# Shaping a nanobody against a DUF2750 protein

A binder at this site has to cover greasy side chains while accommodating the charged ones around them. The target, a DUF2750 domain-containing protein from Pseudomonadota, presents tryptophans, methionines and branched aliphatic residues alongside a histidine and several acidic and basic groups. All structures and binding effects described here came from computer prediction, not from experiment.

Target sequence: MSNSLSPKEINDVLALDADDRYDYLVAQVVQQKKIWSLHSERGWVMVSTDQEECLPIWPDEAFATPWITEDWSDCKPVAIKLEDWIKRWLPGMQGDGIAIAVFPGNGEDGMVVDPEELRASLVEAMTAG

Starting nanobody: QVQLVESGGGLVQAGGSLRLSCAVSGRTDDVVNVGWFRQAPGKEREFVAGIIVIVDLTYVADSAKGRFTISRDNAKNSVYLQMDSLKPEDTALYYCAASTKPIWKDQYRPSNFDYWGQGTQVTVSS

Co-folded model of the target and the binder:
């Protein structure tokens, strides 16, 4: 059973730096068995950095929803089951050269990692328990 | 692998409606997206509408918004394209296609779909 985050919890998490938001996301994804991203009418949303296209991800709908403004106003938050993420999204991103922007927050970019790095973090967290 | 068979094409007057069907068979668990493309004579194949089957999310290209609806019947492994308010410029060979990986923004192109049907002709007369 998932629990709603309180306003205080949301603010506390958003105050974390990118490294700590990464760790928070990994823990939450393993617990909740889902990852959130945004889908527009033209496909999964991409964020461009200087050198690469990135798929943004969040640990909960509450963190993704505030991003649905302005250029992204046509987007919907979509949960991806952890099983599908590992089986389909991570290999697809690796094959297409897509990186991952982990937990952007408060107008700041999250850590940018390759799909194999995130897969390793998730697998480690799942086996640790 | 995955096999796709389209049906439901035909001749219709402008303002009319048609419903296209795409029967999906084979390794259907491998399918992430099913989409409809169309190709008018002398033109390139263009995306019309799609569905992300594993999350049940649908989307329609700008040229078809408000007129076309895509839906899925899970029991029959079938995807439908309901086309209303048809115009002569909708005349084309309509293809059903499937992909086994996610498709990123602005990447709904023929090269990103792994499996294709033979196509069904839609002709809209004035």
């Amino acid at each position: 059973m998932s629990n709603s985050l309180s306003p205080k919890e949301i603010n506390d998490v958003l105050a974390l730096d990118a490294d700590d938001r990464y760790d928070y996301l990994v823990a939450q994804v393993v617990q909740q068995k889902k990852i959130w991203s945004l889908h527009s009418e033209r496909g999964w949303v991409m964020v461009s950095t200087d050198q690469e296209e990135c798929l943004p991800i969040w640990p909960d709908e509450a963190f993704a929803t505030p991003w649905i403004t302005e250029d992204w106003s046509d987007c919907k938050p979509v949960a991806i089951k952890l099983e599908d993420w590992i089986k389909r999204w991570l290999p697809g991103m690796q094959g297409d050269g897509i990186a991952i922007a982990v937990f952007p927050g408060n107008g700041e970019d999250g850590m940018v990692v390759d799909p194999e790095e995130l897969r390793a973090s998730l697998v480690e967290a799942m086996t640790a328990g | 692998q995955v096999q796709l068979v389209e049906s439901g094409g035909g001749l219709v007057q402008a303002g009319g409606s048609l419903r296209l069907s795409c029967a999906v068979s084979g390794r259907t668990d491998d399918v992430v997206n099913v989409g409809w493309f169309r190709q008018a004579p002398g033109k390139e194949r263009e995306f019309v509408a799609g569905i992300i089957v594993i999350v049940d999310l649908t989307y329609v290209a700008d040229s078809a918004k408000g007129r076309f609806t895509i839906s899925r019947d899970n029991a029959k492994n079938s995807v439908y394209l309901q086309m209303d308010s048809l115009k002569p410029e909708d005349t084309a060979l309509y293809y059903c296609a499937a992909s086994t990986k996610p498709i990123w923004k602005d990447q709904y192109r023929p090269s990103n779909f792994d499996y294709w049907g033979q196509g069904t002709q839609v002709t809209v007369s004035s």

Numbering runs sequentially along each chain, with no antibody scheme. Residues belong to the nanobody unless marked as the target's. Each mutant was built on the best design so far and compared with it.

## CDR2 and CDR3 around the target's tryptophans

A first look at serine in place of Ile54, in CDR2, predicted much weaker binding. Isoleucine had rested against target Asp84 and Trp89, and the mutant could not be placed reliably. A small polar side chain probably covered the tryptophan too poorly.

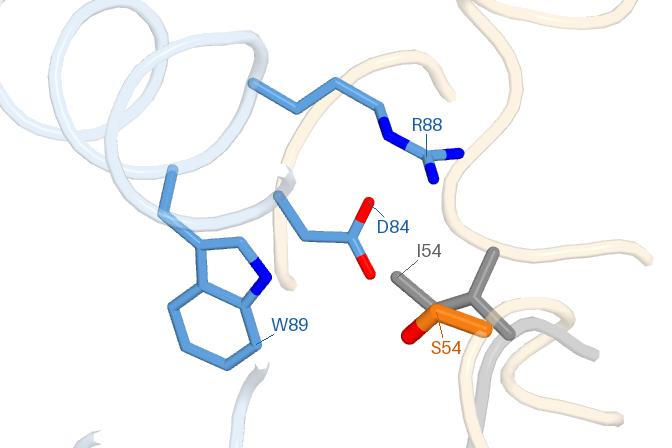
Serine in place of Ile54 near target Asp84, Arg88 and Trp89, with the old side chain gray, the new one orange and target residues blue. These views use one predicted model apiece and draw its polar contacts as dashes; some don't hold up in repeat predictions, and the text doesn't count them.

The mutant with histidine in place of Ile52, also in CDR2, was expected to lose much of its affinity. Isoleucine had lain against target His39 and Trp44, but no dependable complex emerged with histidine. Its rigid ring may have fitted badly between them.

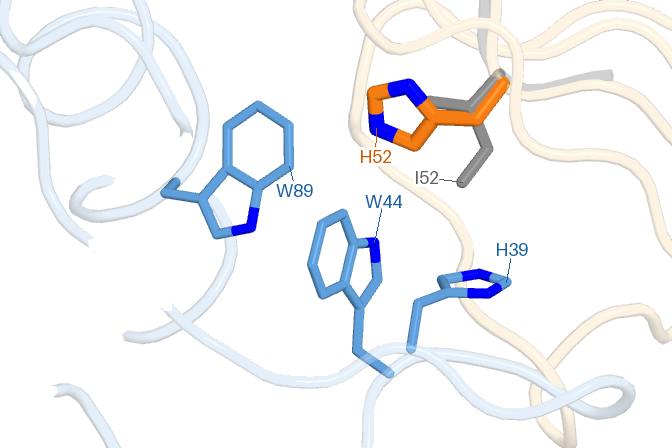
Histidine in place of Ile52, laid onto the earlier design's pose, with target His39, Trp44 and Trp89.

Isoleucine in place of Pro102, in CDR3, helped predicted binding and was carried forward. Both residues touched target Trp89. Elsewhere, Trp104 gained a backbone hydrogen bond with target Trp44, while Lys101 lost its salt bridge to target Asp96. Removing proline's ring may have let the loop settle while keeping a nonpolar contact.

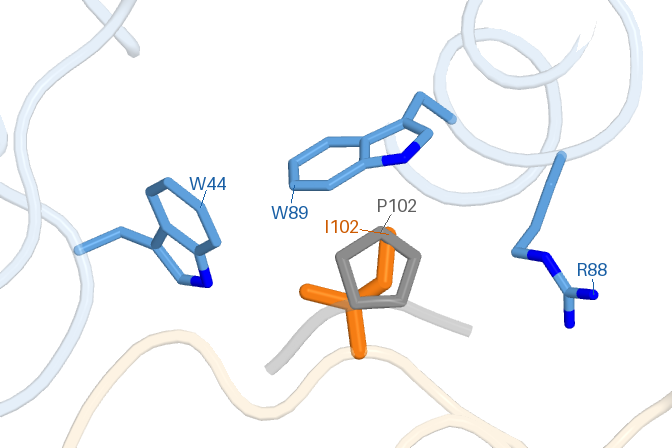
Isoleucine in place of Pro102, with target Trp44, Arg88 and Trp89.

Glutamine in place of Ile52, together with arginine in place of CDR3's Tyr108, seemed to strengthen binding in the model, and both were kept. Where isoleucine had simply touched target His39, glutamine hydrogen-bonded to it and also reached target Trp44. Arginine formed a salt bridge with target Glu41, which tyrosine had only grazed. Both supplied plausible polar partners, but their contributions could not be separated.

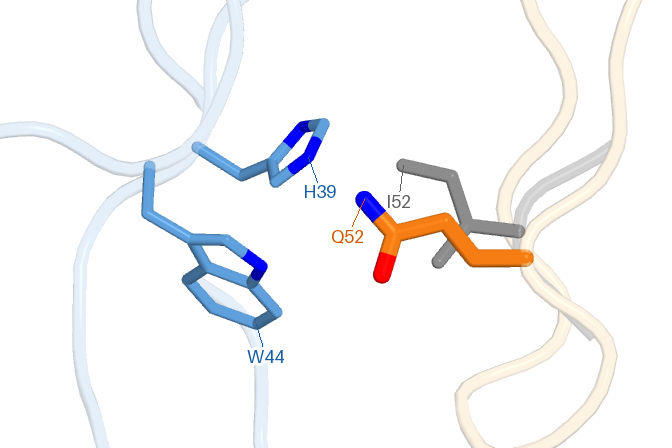
Glutamine in place of Ile52, with target His39 and Trp44.

The mutant with arginine in place of Trp104 was predicted to lose affinity heavily. Tryptophan had nestled among target Trp44, Met46, Trp89, Gly92, Met93 and Ile98 while hydrogen-bonding to target Asp96. Arginine left the binding arrangement uncertain. Although it could in principle pair with the aspartate, a charged group was probably a poor substitute for a broad ring in this largely nonpolar pocket.

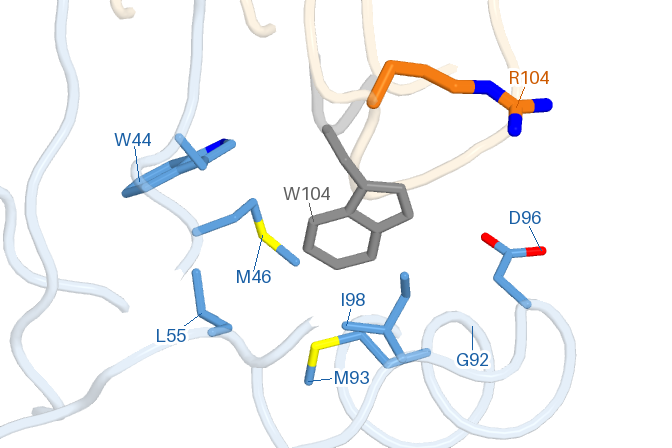
Arginine in place of Trp104, with target Trp44, Met46, Leu55, Gly92, Met93, Asp96 and Ile98.

Valine in place of Ile54 was about neutral for predicted binding and was not adopted at this point. It preserved the contacts with target Asp84, Arg88 and Trp89. Taken with the serine result, this suggested that a branched nonpolar side chain mattered more than isoleucine's extra carbon.

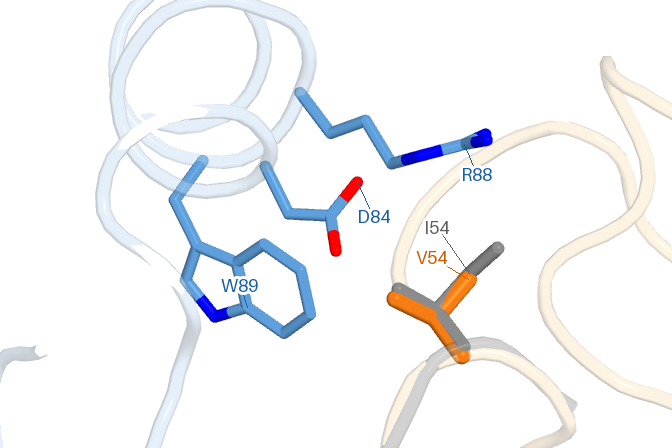
Valine in place of Ile54, with target Asp84, Arg88 and Trp89.

## The flanks of the pocket, across the CDRs

Leucine in place of Gln52, with tyrosine in place of CDR2's Val55, appeared to hurt modelled binding. Leucine still touched target His39 and Trp44 but could not hydrogen-bond. Tyrosine kept valine's contacts with target Val78 and Trp89, extended to target Trp44 and Ile80, and hydrogen-bonded to target Asp84 and Trp89. Meanwhile, Ile54 lost its hold on the target, so the larger ring may have gained contacts at its neighbor's expense.

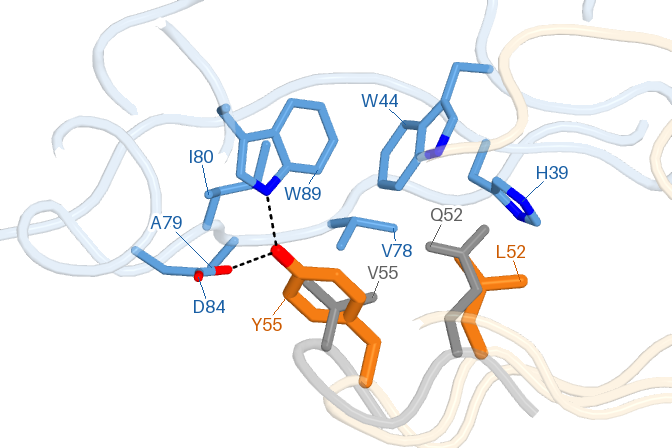
Tyrosine in place of Val55 and leucine in place of Gln52, with target His39, Trp44, Val78, Ala79, Ile80, Asp84 and Trp89.

A mutant combining glutamine in place of CDR1's Asp29, tryptophan in place of Val55 and lysine in place of Arg108 was expected to bind far more weakly. The original residues had provided a backbone hydrogen bond to target Arg88, packing against target Val78 and Trp89, and the salt bridge to target Glu41, respectively. No convincing complex was found. Crowding by tryptophan was one possible cause.

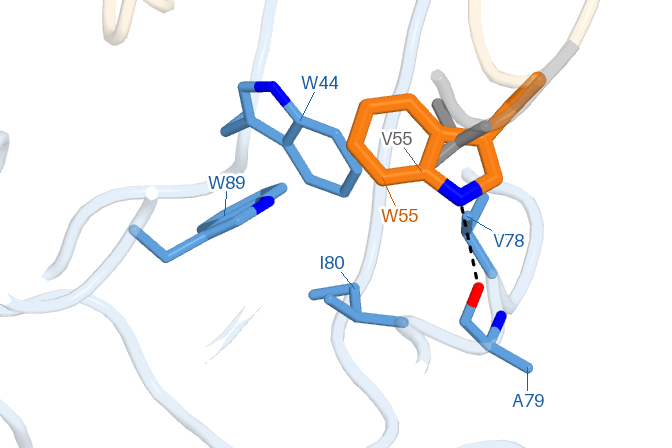
Tryptophan in place of Val55, with target Trp44, Val78, Ala79, Ile80 and Trp89.

Isoleucine in place of CDR1's Val32, asparagine in place of Gln52 and glutamate in place of CDR3's Lys105 together hurt predicted binding. Isoleucine made firmer contact with target Arg88, but the shorter asparagine lost the hydrogen bond to target His39. Glutamate put a negative charge beside target Glu53, where lysine had formed a salt bridge. Either loss could have outweighed the added packing.

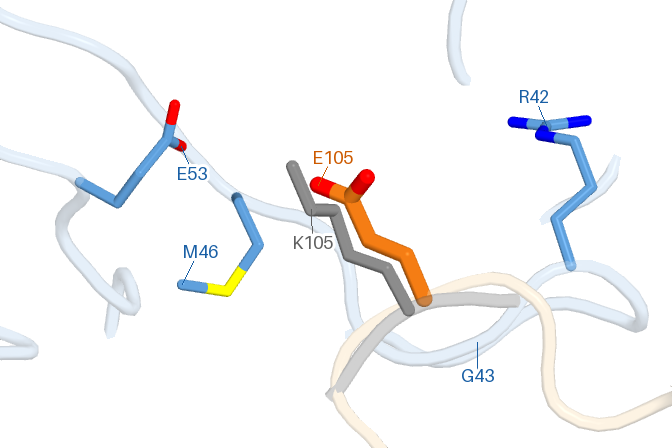
Glutamate in place of Lys105, with target Arg42, Gly43, Met46 and Glu53.

With glutamate in place of CDR1's Asp30, phenylalanine in place of CDR2's Leu57 and alanine in place of CDR3's Asp106, modelled binding fell sharply. Asp30 had only brushed target Arg88, Leu57 had lain against target His39 and Val78, and Asp106 had shared a backbone hydrogen bond with target Arg42. The mutant's position was too uncertain to show which mutation was responsible.

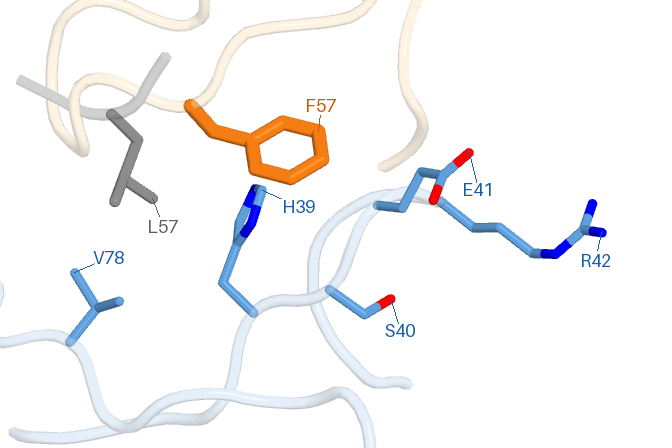
Phenylalanine in place of Leu57, with target His39, Ser40, Glu41, Arg42 and Val78.

The mutant with leucine in place of Val55 and tyrosine in place of Asp106 was predicted to lose much of its affinity. It yielded no trustworthy complex, so the fate of the contacts with target Val78, Trp89 and Arg42 was unclear. Leucine is longer than valine and branches farther from the backbone, which may have spoiled a snug fit.

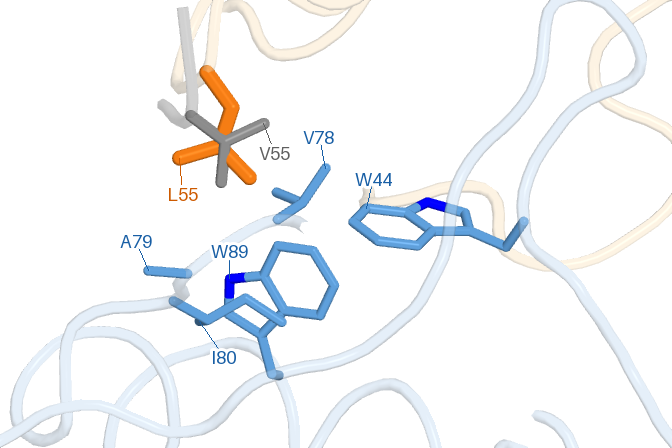
Leucine in place of Val55, with target Trp44, Val78, Ala79, Ile80 and Trp89.

Threonine in place of Ile54, with glutamate in place of Asp106, weakened predicted binding. Glutamate kept the backbone bond to target Arg42, although framework Lys65 lost a salt bridge to target Glu41. Threonine stayed against target Asp84 and Arg88 but lost target Trp89. Since threonine is shaped like valine, polarity at 54 was a plausible culprit, though it was not isolated here.

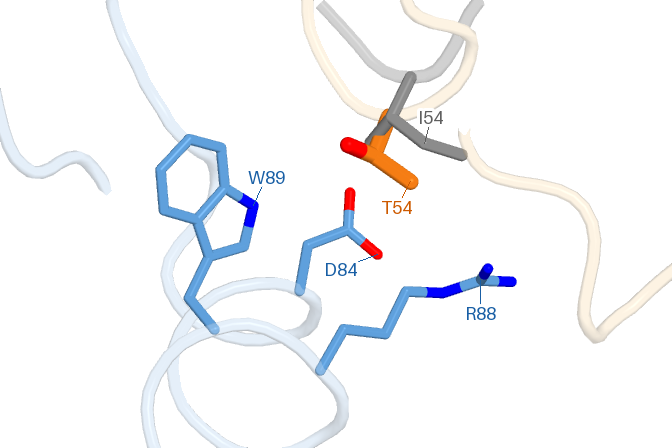
Threonine in place of Ile54, with target Asp84, Arg88 and Trp89.

## The polar rim and adjoining CDR positions

Tested alone, tyrosine in place of Asp106 seemed to reduce modelled affinity. The backbone bond to target Arg42 survived, and the contacts did not explain the decline. The drop was smaller than when leucine had also replaced Val55, suggesting that leucine had carried a cost of its own.

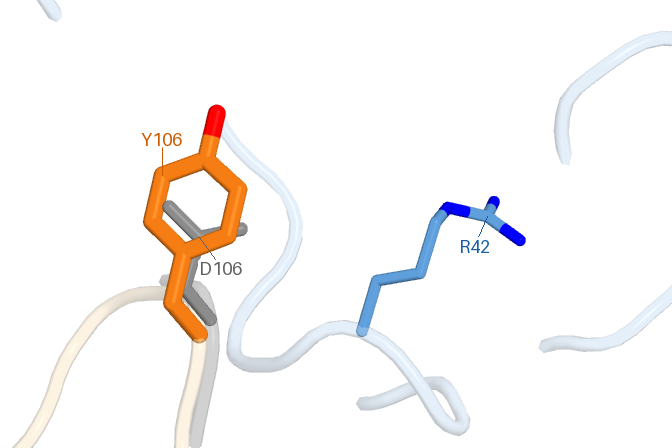
Tyrosine in place of Asp106, with target Arg42.

The mutant with tyrosine in place of Asp29 and lysine in place of Arg108 was expected to bind much less tightly. Tyrosine retained the backbone bond to target Arg88 and added packing there, while lysine retained the salt bridge to target Glu41. However, Ile54 and Val55 both came away from target Trp89. Keeping the local bonds had evidently not protected the rest of the interface.

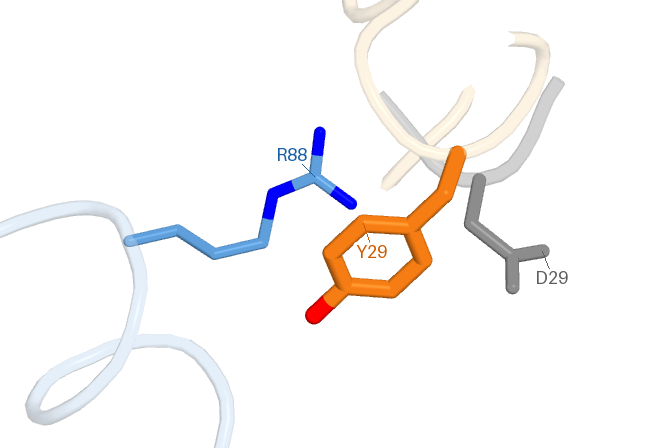
Tyrosine in place of Asp29, with target Arg88.

Phenylalanine in place of Lys105 badly hurt predicted binding. The ring lay against target Met46 and Glu53 but could not replace lysine's salt bridge to that glutamate, and Gln52 lost touch with target His39. A flexible, positive side chain apparently suited this spot better.

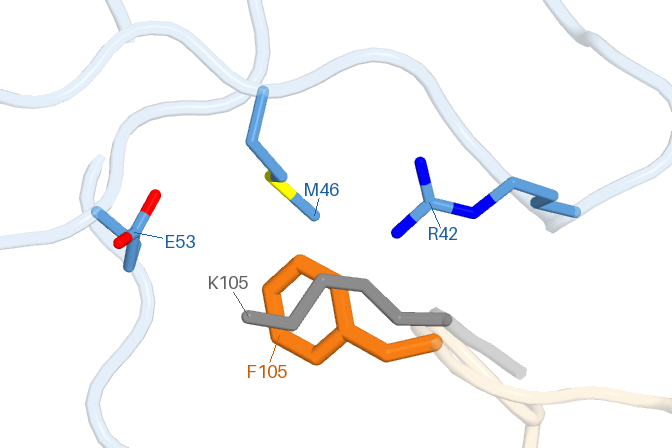
Phenylalanine in place of Lys105, with target Arg42, Met46 and Glu53.

Methionine in place of Asp29, aspartate in place of Lys105 and phenylalanine in place of CDR3's Gln107 also gave far weaker binding in the model. Methionine kept the backbone bond to target Arg88, but aspartate gave up the salt bridge to target Glu53. Glutamine had hydrogen-bonded to target His39 and the backbone of target Ser40 and Glu41, whereas phenylalanine merely leaned on the histidine and glutamate. The lost polar pairings offered a likely explanation.

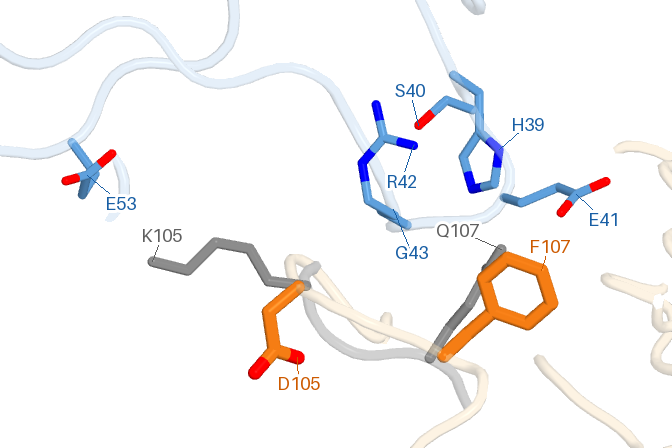
Phenylalanine in place of Gln107 and aspartate in place of Lys105, with target His39, Ser40, Glu41, Arg42, Gly43 and Glu53.

The mutant with leucine in place of CDR1's Asn33, valine in place of Ile54 and isoleucine in place of Leu57 was predicted to gain affinity, and all three were kept. Neither residue at 33 touched the target consistently, and positions 54 and 57 kept their partners. Tyr59 gained packing and a hydrogen bond with target His39, while framework Asp62 no longer sat near the like-charged target Glu41. Valine alone had been neutral, so the benefit probably involved the other mutations, perhaps through subtle changes in loop position.

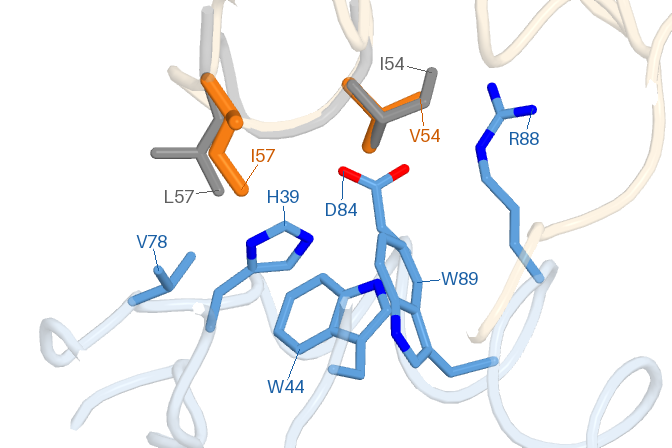
Valine in place of Ile54 and isoleucine in place of Leu57, with target His39, Trp44, Val78, Asp84, Arg88 and Trp89.

## What the target wants from a binder

That last mutant was the best overall, with a confidently modelled interface and far better predicted binding than the start. Its new residues were Leu33, Gln52, Val54, Ile57, Ile102 and Arg108.

Final nanobody: QVQLVESGGGLVQAGGSLRLSCAVSGRTDDVVLVGWFRQAPGKEREFVAGIQVVVDITYVADSAKGRFTISRDNAKNSVYLQMDSLKPEDTALYYCAASTKIIWKDQRRPSNFDYWGQGTQVTVSS

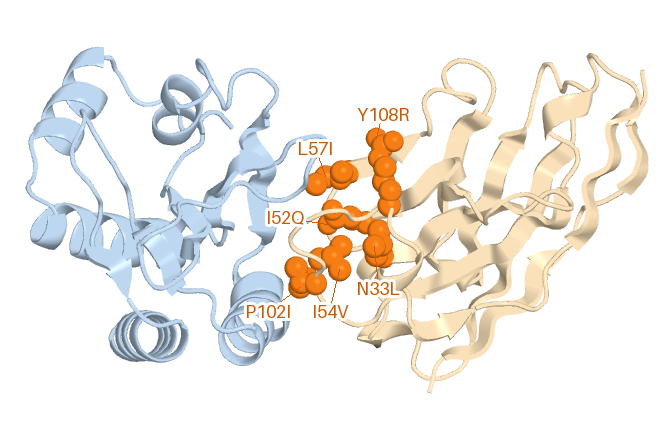
The final complex, with the target pale blue, the binder pale orange and side chains that differ from the start as orange spheres.

The predictions favored Trp104 as the anchor, filling the nonpolar pocket and hydrogen-bonding to target Asp96. Beside it, they favored branched hydrophobic residues: isoleucine at 102 and valine or isoleucine at 54 against target Arg88 and Trp89, with Val55 and Ile57 against target Val78.

Around this core, the preferred design offered hydrogen-bonding partners to target His39 through Gln52, Tyr59 and Gln107. It paired Arg108 with target Glu41, and Asp29 with target Lys87 and Arg88, though none of these positions was tested singly with its final residue as the only variable. Lysine at 105 and aspartate at 106 each outperformed an aromatic replacement, even though Lys105 ended up resting on target Met46 without its earlier salt bridge.

The predictions argued against arginine in the tryptophan pocket, small polar residues at 54 and histidine at 52. Larger residues at 55 and acidic ones at 105 also looked unfavorable, although they appeared only in combinations. Added contacts at one position were no advantage when neighboring residues lost theirs.